Designing a minibinder against a Flavobacterium agri four helix bundle protein

Target, the four helix bundle protein or possibly one domain of it: MSNMHPHKKLHAYTLSFEFVKIVYLTTDFFPKQERFGLVSQIRRASVSVPVNIAEGAARKSKKEFIQLLHYSLGSVTELDTLLLLSLDLNLSLVLKQRI

Starting minibinder: DDEDEDDEDDEDDEERDEEDDEDEEEVEELEKEQEEEIEELTEEMAELRDRIKNGGGNGEEDLEQYFRYAWKFLLILVKFIFLEALLVFFLEE

Backbone model:
Amino acid sequence: MSNMHPHKKLHAYTLSFEFVKIVYLTTDFFPKQERFGLVSQIRRASVSVPVNIAEGAARKSKKEFIQLLHYSLGSVTELDTLLLLSLDLNLSLVLKQRI
Amino acid sequence: DDEDEDDEDDEDDEERDEEDDEDEEEVEELEKEQEEEIEELTEEMAELRDRIKNGGGNGEEDLEQYFRYAWKFLLILVKFIFLEALLVFFLEE
Repeated sequence: MSNMHPHKKLHAYTLSFEFVKIVYLTTDFFPKQERFGLVSQIRRASVSVPVNIAEGAARKSKKEFIQLLHYSLGSVTELDTLLLLSLDLNLSLVLKQRI
Repeated sequence: DDEDEDDEDDEDDEERDEEDDEDEEEVEELEKEQEEEIEELTEEMAELRDRIKNGGGNGEEDLEQYFRYAWKFLLILVKFIFLEALLVFFLEE
């Protein structure tokens, strides 16, 4: 009976929402000098994922919903690249930052 | 015929229904496996995060493992978003 938030029934939405939390926790390990660089970009991309899914689920049009799901996939691809870039640059953000 | 046919000839219809039920059950099992994997990832990441914060001995290894688990979660998320897009494209109006 609660249809105020139809996107909340989608596994894609609930998992993406949890993943944003994971991203924030993961980027907490980054050095503070990356706060306005990689961290900002990674967190912005992660938030876009559930936001686009939620917007798509609220659209009346099947075509618009699919388009917004593709936007979410684009943000996930951006996340994949940014995480790989973090590792490849050997920033010591995730692998070597223990301090 | 009634009882025997229900047991065996319904078996043919039930076998076809059982095959359909097995396909649905197989899909349901795959979804459950992905959900169980997510639950395990979340629990292990929480333990790793606590260990990293408390200064456990293998901090570099724990950070690397935490990053790998986050990546694994991301891959599962891709599967669910892609599946939803396919379902909307082919099955929903």

The site is a largely helical, hydrophobic surface. Target Phe29 and Leu87 lie toward one end, Leu15, Phe19, Ile22 and the acidic Asp80 in the middle, and Lys62 and Leu69 toward the other end. The binder lays its second helix along this surface, with support from its first.

All structures here are computed rather than measured, as is every verdict on whether a change helps, harms or preserves binding. Changes are always in the binder, and each design is built from and compared with the reference, the best design so far.

1. What does p.Arg49Pro + p.Leu63Tyr do, when Arg49 hydrogen-bonds to the target's Leu25 backbone and pairs with its Asp28, and Leu63 touches target Phe29 and Val94? Result: The design ranks far lower, and no reliable complex emerges. Proline probably disrupts the first helix, besides removing the salt bridge, though the tyrosine may contribute.

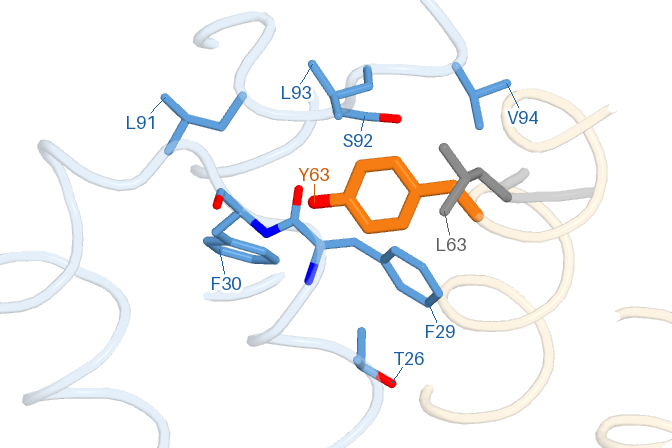
p.Leu63Tyr near target Phe29 and Val94, with the old side chain gray, the new one orange and target residues blue. Only one of the repeated predictions is pictured each time, with dashes for its possible hydrogen bonds; the description keeps to bonds found in a majority of the models.

2. Met45 rests on target Ile22, and Leu77 on target Leu15, Ser16 and Phe19. How does p.Met45Val + p.Leu77Gly fare? Result: It is predicted to weaken binding greatly, leaving the binder's placement uncertain. Both changes remove hydrophobic bulk, and glycine may also loosen the second helix.

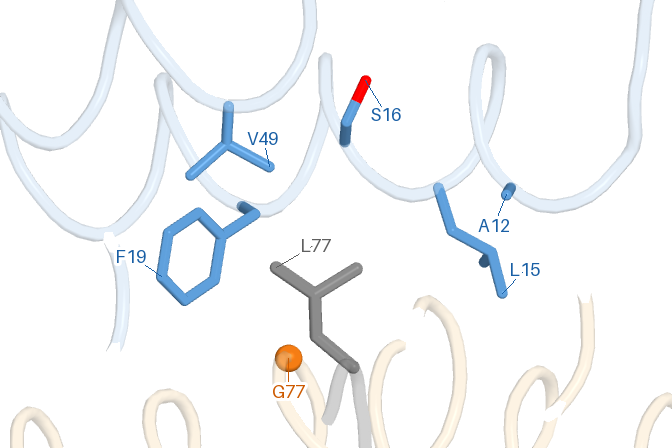
p.Leu77Gly beside target Leu15, Ser16 and Phe19.

3. In the binder's tail, Leu91 has no lasting partner and Glu92 only grazes target Lys62. What follows from p.Leu91Met + p.Glu92Pro? Result: The pair ranks higher and becomes the reference. Met91 forms a backbone hydrogen bond with target Lys62, while Pro92 makes no stable contact. Together they may settle the tail against the target.

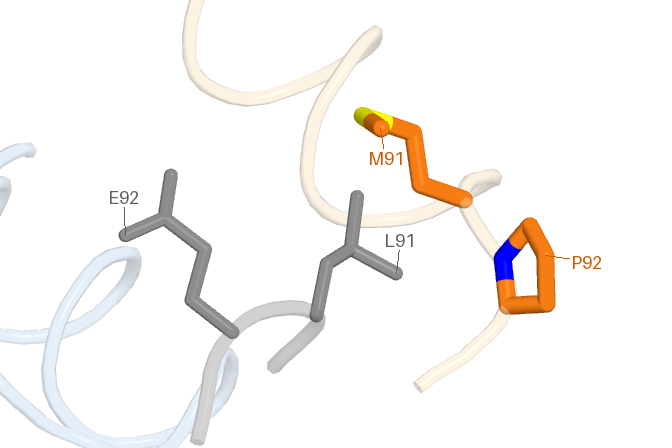
p.Leu91Met + p.Glu92Pro, with the previous binder superimposed on the new pose.

4. What happens with p.Ile52Thr + p.Phe80Asp, given that Ile52 meets target Phe29 and Phe80 covers target His11, Ala12 and Leu15? Result: It underperforms by a wide margin in silico. Thr52 scarcely reaches its partner, while binder Asp80 keeps the ring's neighbors and hydrogen-bonds to the target's Ala12 backbone. That bond probably cannot repay the loss of hydrophobic surface and the partial burial of a charge.

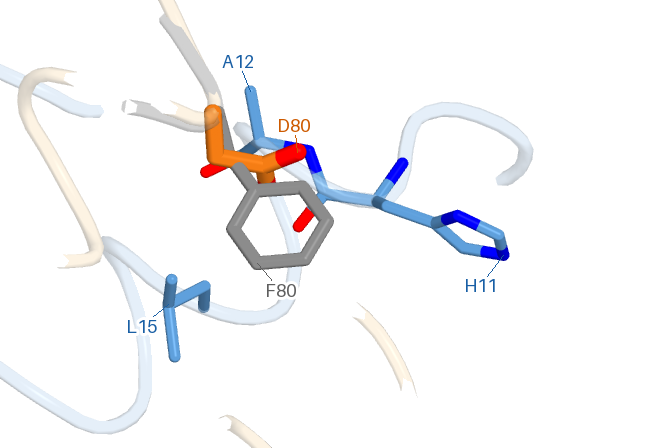
p.Phe80Asp beside target His11, Ala12 and Leu15.

5. Glu36 has no regular partner, whereas Leu74 nestles among target Phe19, Val76, Leu79 and Asp80. Where does p.Glu36Ala + p.Leu74Met rank? Result: About level, so the reference stays. Ala36 remains uninvolved and Met74 keeps the same neighbors, suggesting that flexible methionine fits leucine's space.

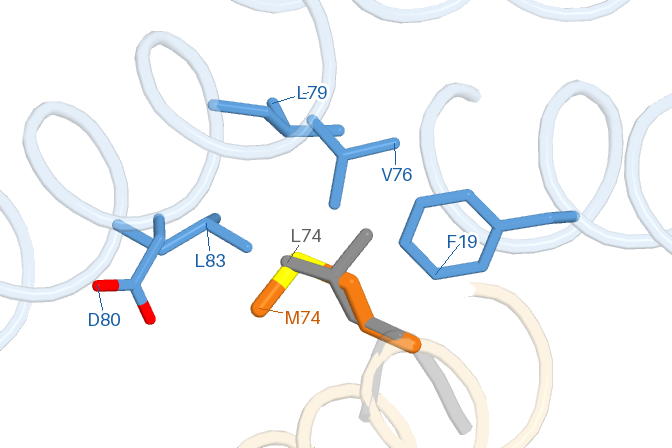
p.Leu74Met among target Phe19, Val76, Leu79 and Asp80.

6. What about p.Tyr66Arg + p.Leu74Phe, which alters that same leucine and a tyrosine lying against target Thr26 and Phe29? Result: It is expected to reduce affinity sharply, and yields no dependable bound structure. Phenylalanine may crowd the pocket, or arginine may suit the tyrosine's patch poorly.

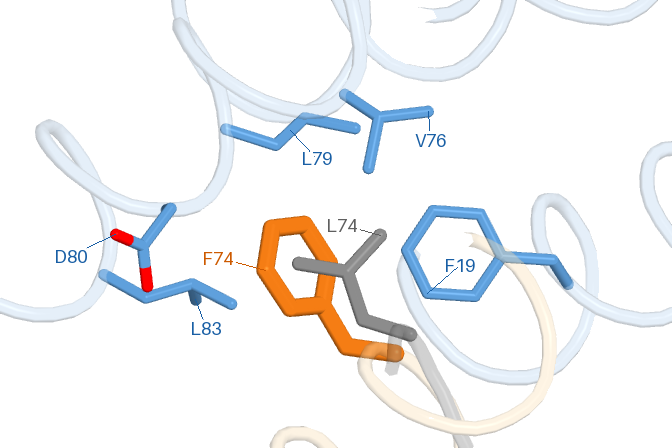
p.Leu74Phe among target Phe19, Val76 and Leu79.

7. With Met45 on target Ile22 and Glu84 against target Leu10 and Leu69, what does p.Met45Gln + p.Glu84Lys bring? Result: A far lower rank, with no convincing binding arrangement. Both new side chains are polar and would face hydrocarbon, a plausible mismatch, but their effects cannot be separated.

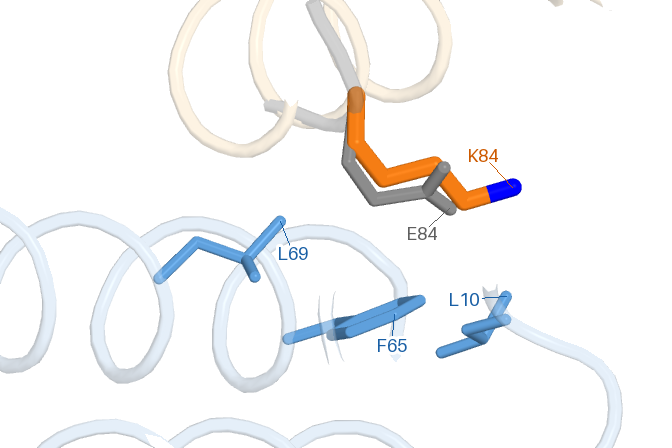
p.Glu84Lys near target Leu10, Phe65 and Leu69.

8. Leu63 touches target Phe29, and Glu84 still faces target Leu10 and Leu69. How does p.Leu63Thr + p.Glu84Met compare? Result: It outperforms the reference in silico and replaces it. Thr63 retains its partner, and Met84 adds target Ala12 and Phe65 to the existing contacts. Trading a charge for a nonpolar chain in this hydrophobic patch is a likely benefit, although neither change is tested alone.

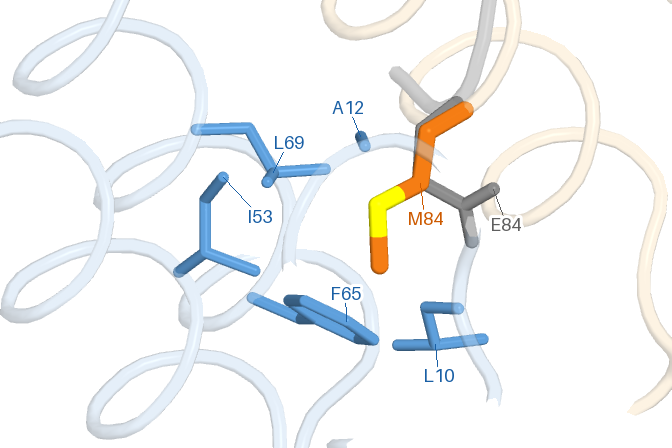
p.Glu84Met among target Leu10, Ala12, Phe65 and Leu69.

9. What comes of p.Glu64Leu + p.Phe73His, where Glu64 skims target Leu93 and Phe73 presses on target Leu15, Phe19 and Ile22? Result: Predicted binding is much weaker. Leu64 just brushes target Val94 and His73 keeps the ring's partners, so the contacts explain little. Histidine may be too polar for this patch.

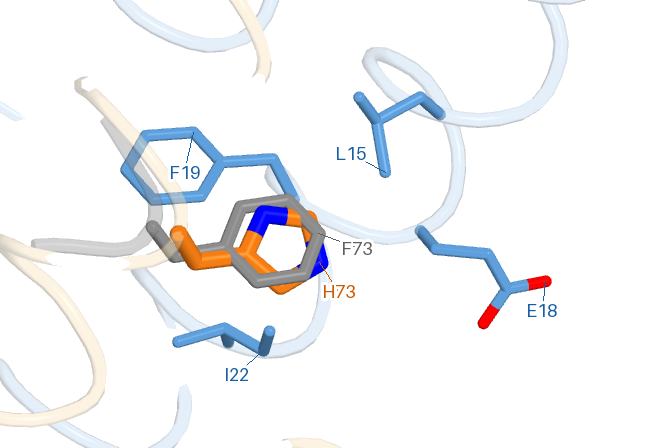
p.Phe73His against target Leu15, Phe19 and Ile22.

10. How does p.Phe73Tyr + p.Phe80Gln do, altering that same ring and the one over target His11, Ala12 and Leu15? Result: It ranks lower. Tyr73 holds its contacts and adds a hydrogen bond to the target's Leu15 backbone, but Gln80 lets go of target His11 and Ala12. That lost packing is a likely cost.

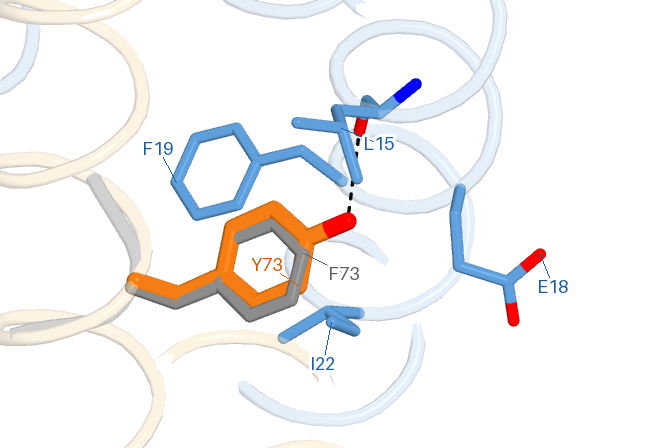
p.Phe73Tyr against target Leu15, Phe19 and Ile22.

11. Glu60 touches target Leu95, and Phe73 again lies on target Leu15, Phe19 and Ile22. What does p.Glu60Gln + p.Phe73Tyr give? Result: Expected affinity is essentially unchanged, and the reference stands. Gln60 grazes target Val94, and Tyr73 repeats its hydrogen bond. Tyrosine thus seems tolerated, pointing to Gln80 as the previous design's liability.

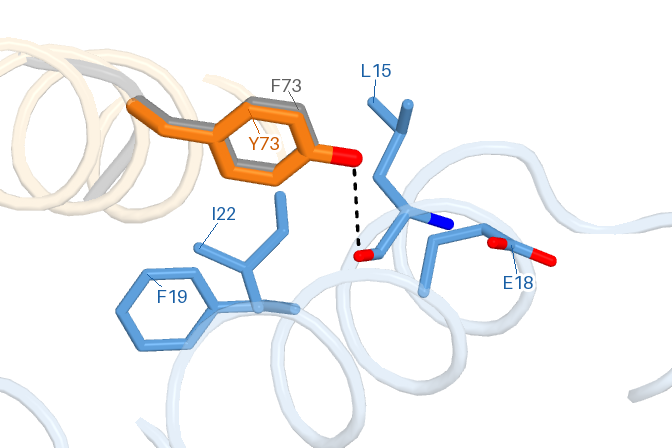
p.Phe73Tyr with target Leu15, Glu18, Phe19 and Ile22.

12. Phe67 sits among target Thr26, Phe30, Leu83, Ser86 and Leu87. What is the effect of p.Phe67Tyr + p.Phe73His, which also revisits the ring on target Phe19? Result: It underperforms severely in silico. Tyr67 retains only target Thr26 and Leu87, and binder Trp71 loses its hydrogen bond to target Asp80. His73 keeps its partners, but added polarity at either position could be responsible.

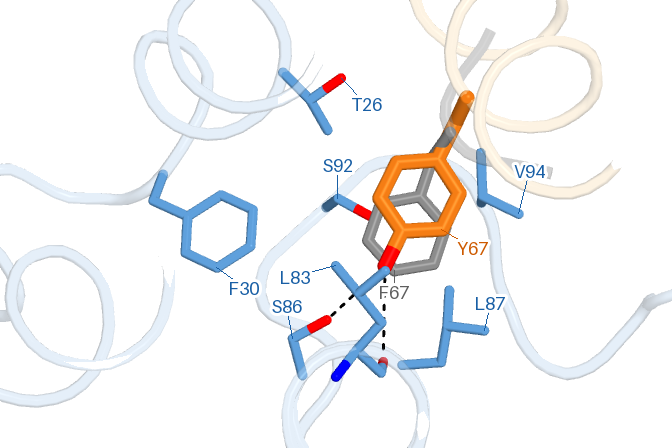
p.Phe67Tyr near target Thr26, Phe30, Leu83 and Leu87.

13. Trp71 hydrogen-bonds to target Asp80 and leans on target Leu83, Leu84 and Leu87, while Leu75 hardly reaches that aspartate. Where does p.Trp71Tyr + p.Leu75Lys land? Result: It is predicted to strengthen binding and becomes the reference. Tyr71 preserves the hydrogen bond and most of the packing, and Lys75 forms a salt bridge with target Asp80. This charge pairing plausibly drives the gain, though the tyrosine may share the credit.

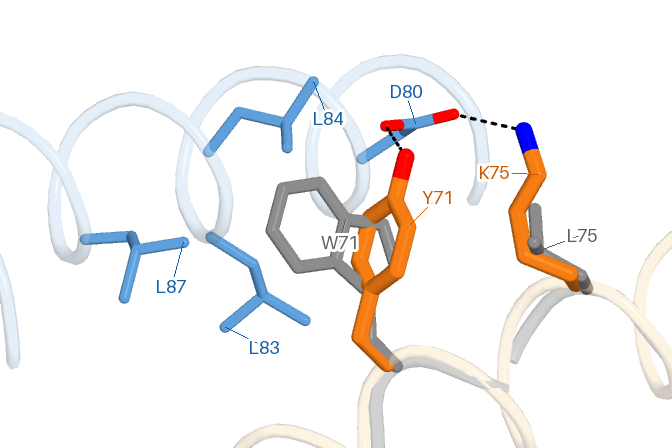
p.Trp71Tyr + p.Leu75Lys beside target Asp80, Leu83, Leu84 and Leu87.

14. What does p.Gly59Ala + p.Leu74Met do, with Gly59 lacking a steady partner and Leu74 enclosed by target Phe19, Val76, Leu79 and Asp80? Result: It roughly ties with the reference and is not kept. Ala59 gains no lasting contact, and Met74 again reproduces leucine's packing.

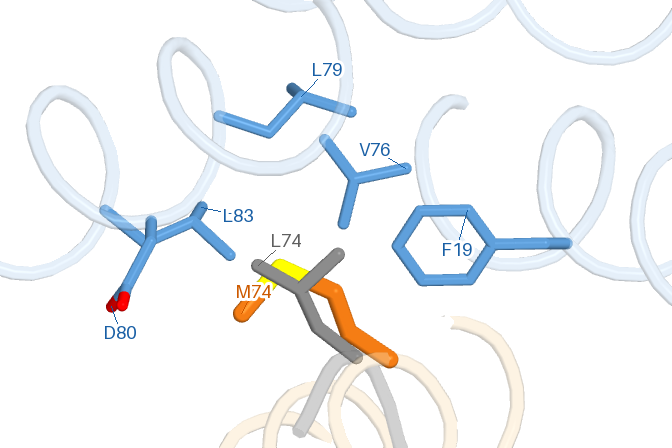
p.Leu74Met beside target Phe19, Val76, Leu79 and Asp80.

15. Phe67 occupies the pocket around target Phe30 and Leu83, and Glu93 touches target Lys62. How does p.Phe67Ile + p.Glu93Gln perform? Result: A large drop in affinity is expected. Ile67 no longer reaches target Leu83, and Gln93 disengages. The pocket may need a full aromatic ring, and the tail's lost negative charge could also matter.

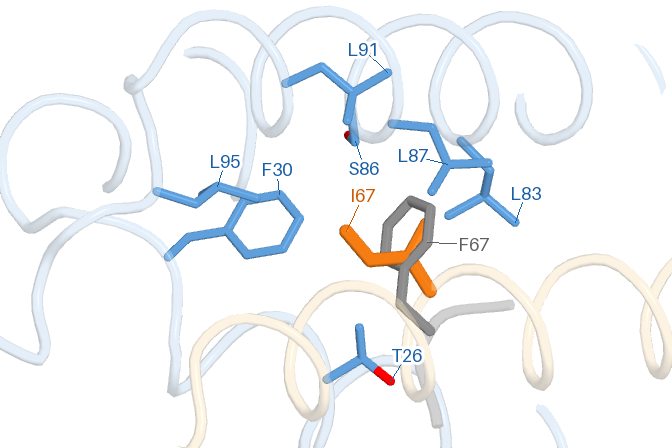
p.Phe67Ile near target Thr26, Phe30, Leu83 and Leu87.

16. Ala46 has no stable partner, and Ala70 lightly touches target Phe19, Ile22 and Thr26. What happens with p.Ala46Tyr + p.Ala70Phe? Result: The design ranks lower. Tyr46 hydrogen-bonds to target Glu18, and Phe70 presses on alanine's neighbors plus target Val23 and Leu83. However, binder Tyr66 loses target Ile22 and Leu25, and binder Thr63 loses target Phe29, so the added bulk may displace existing packing.

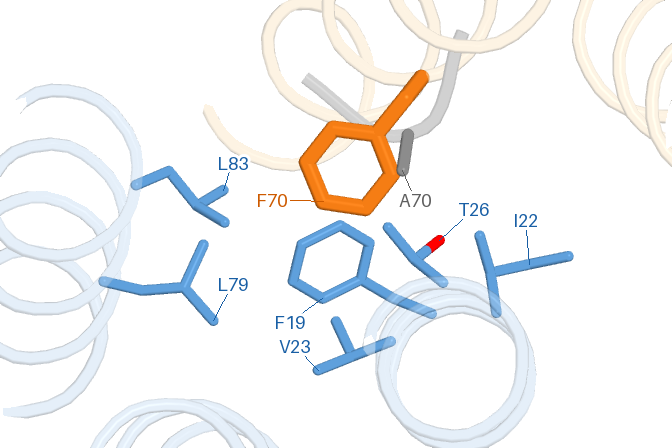
p.Ala70Phe among target Phe19, Ile22, Val23 and Thr26.

17. What follows from p.Thr63Phe + p.Phe73Ile, when Thr63 meets target Phe29 and Phe73 spans target Leu15, Glu18, Phe19 and Ile22? Result: Binding is predicted to weaken substantially. Phe63 adds target Thr26, Phe30 and Asn90, but Ile73 gives up target Glu18 and Ile22, and binder Ile52 leaves target Phe29. Losing the central ring, crowding the end of the site, or both may be at fault.

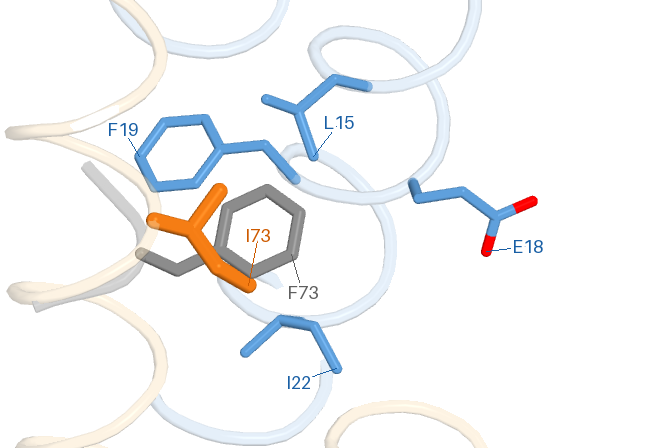
p.Phe73Ile near target Leu15, Glu18, Phe19 and Ile22.

18. Glu64 brushes target Leu95, and Leu74 contacts target Phe19, Val76, Leu79 and Asp80. How does p.Glu64Ala + p.Leu74Val compare? Result: It ranks far lower. Ala64 has no steady partner, and Val74 misses target Val76 and Leu79. Valine is probably too short for a pocket that leucine and methionine both fill.

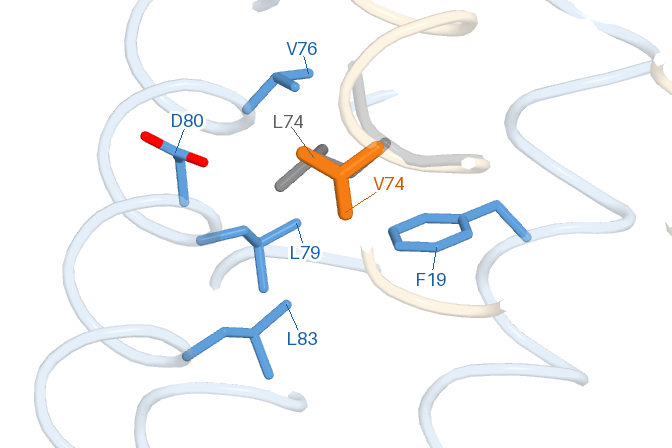
p.Leu74Val near target Phe19, Val76, Leu79 and Asp80.

Design 13 is the best overall, ranking far above the start with a confidently predicted interface. It carries p.Leu63Thr + p.Trp71Tyr + p.Leu75Lys + p.Glu84Met + p.Leu91Met + p.Glu92Pro.

Final sequence: DDEDEDDEDDEDDEERDEEDDEDEEEVEELEKEQEEEIEELTEEMAELRDRIKNGGGNGEEDTEQYFRYAYKFLKILVKFIFLMALLVFFMPE

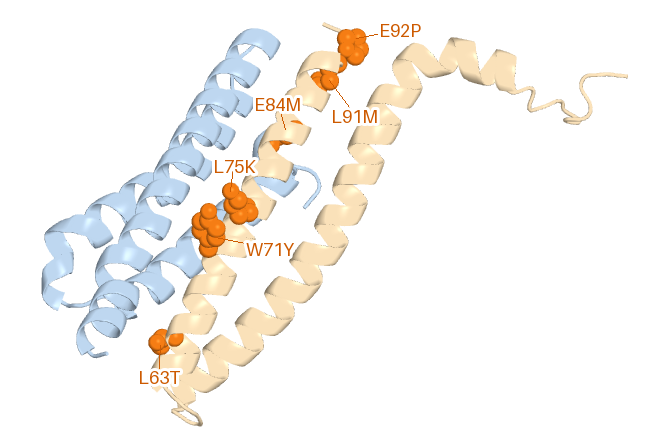
The final complex, with the target pale blue, the binder pale orange and side chains that differ from the start as orange spheres.

The predictions favor a binder helix with a closely fitted hydrophobic face: phenylalanine at 67 and 80, phenylalanine or tyrosine at 73, leucine or methionine at 74, leucine at 77 and methionine at 84. They also favor Tyr71 and Lys75 as polar partners for target Asp80, and a tail that hydrogen-bonds to target Lys62. Because the changes come in pairs, these individual preferences are inferences. The lower-ranking designs argue against proline or glycine at helical contact positions, histidine at 73, polar side chains at 80, smaller residues at 67, 73 or 74, and bulky rings at 46 and 70 together.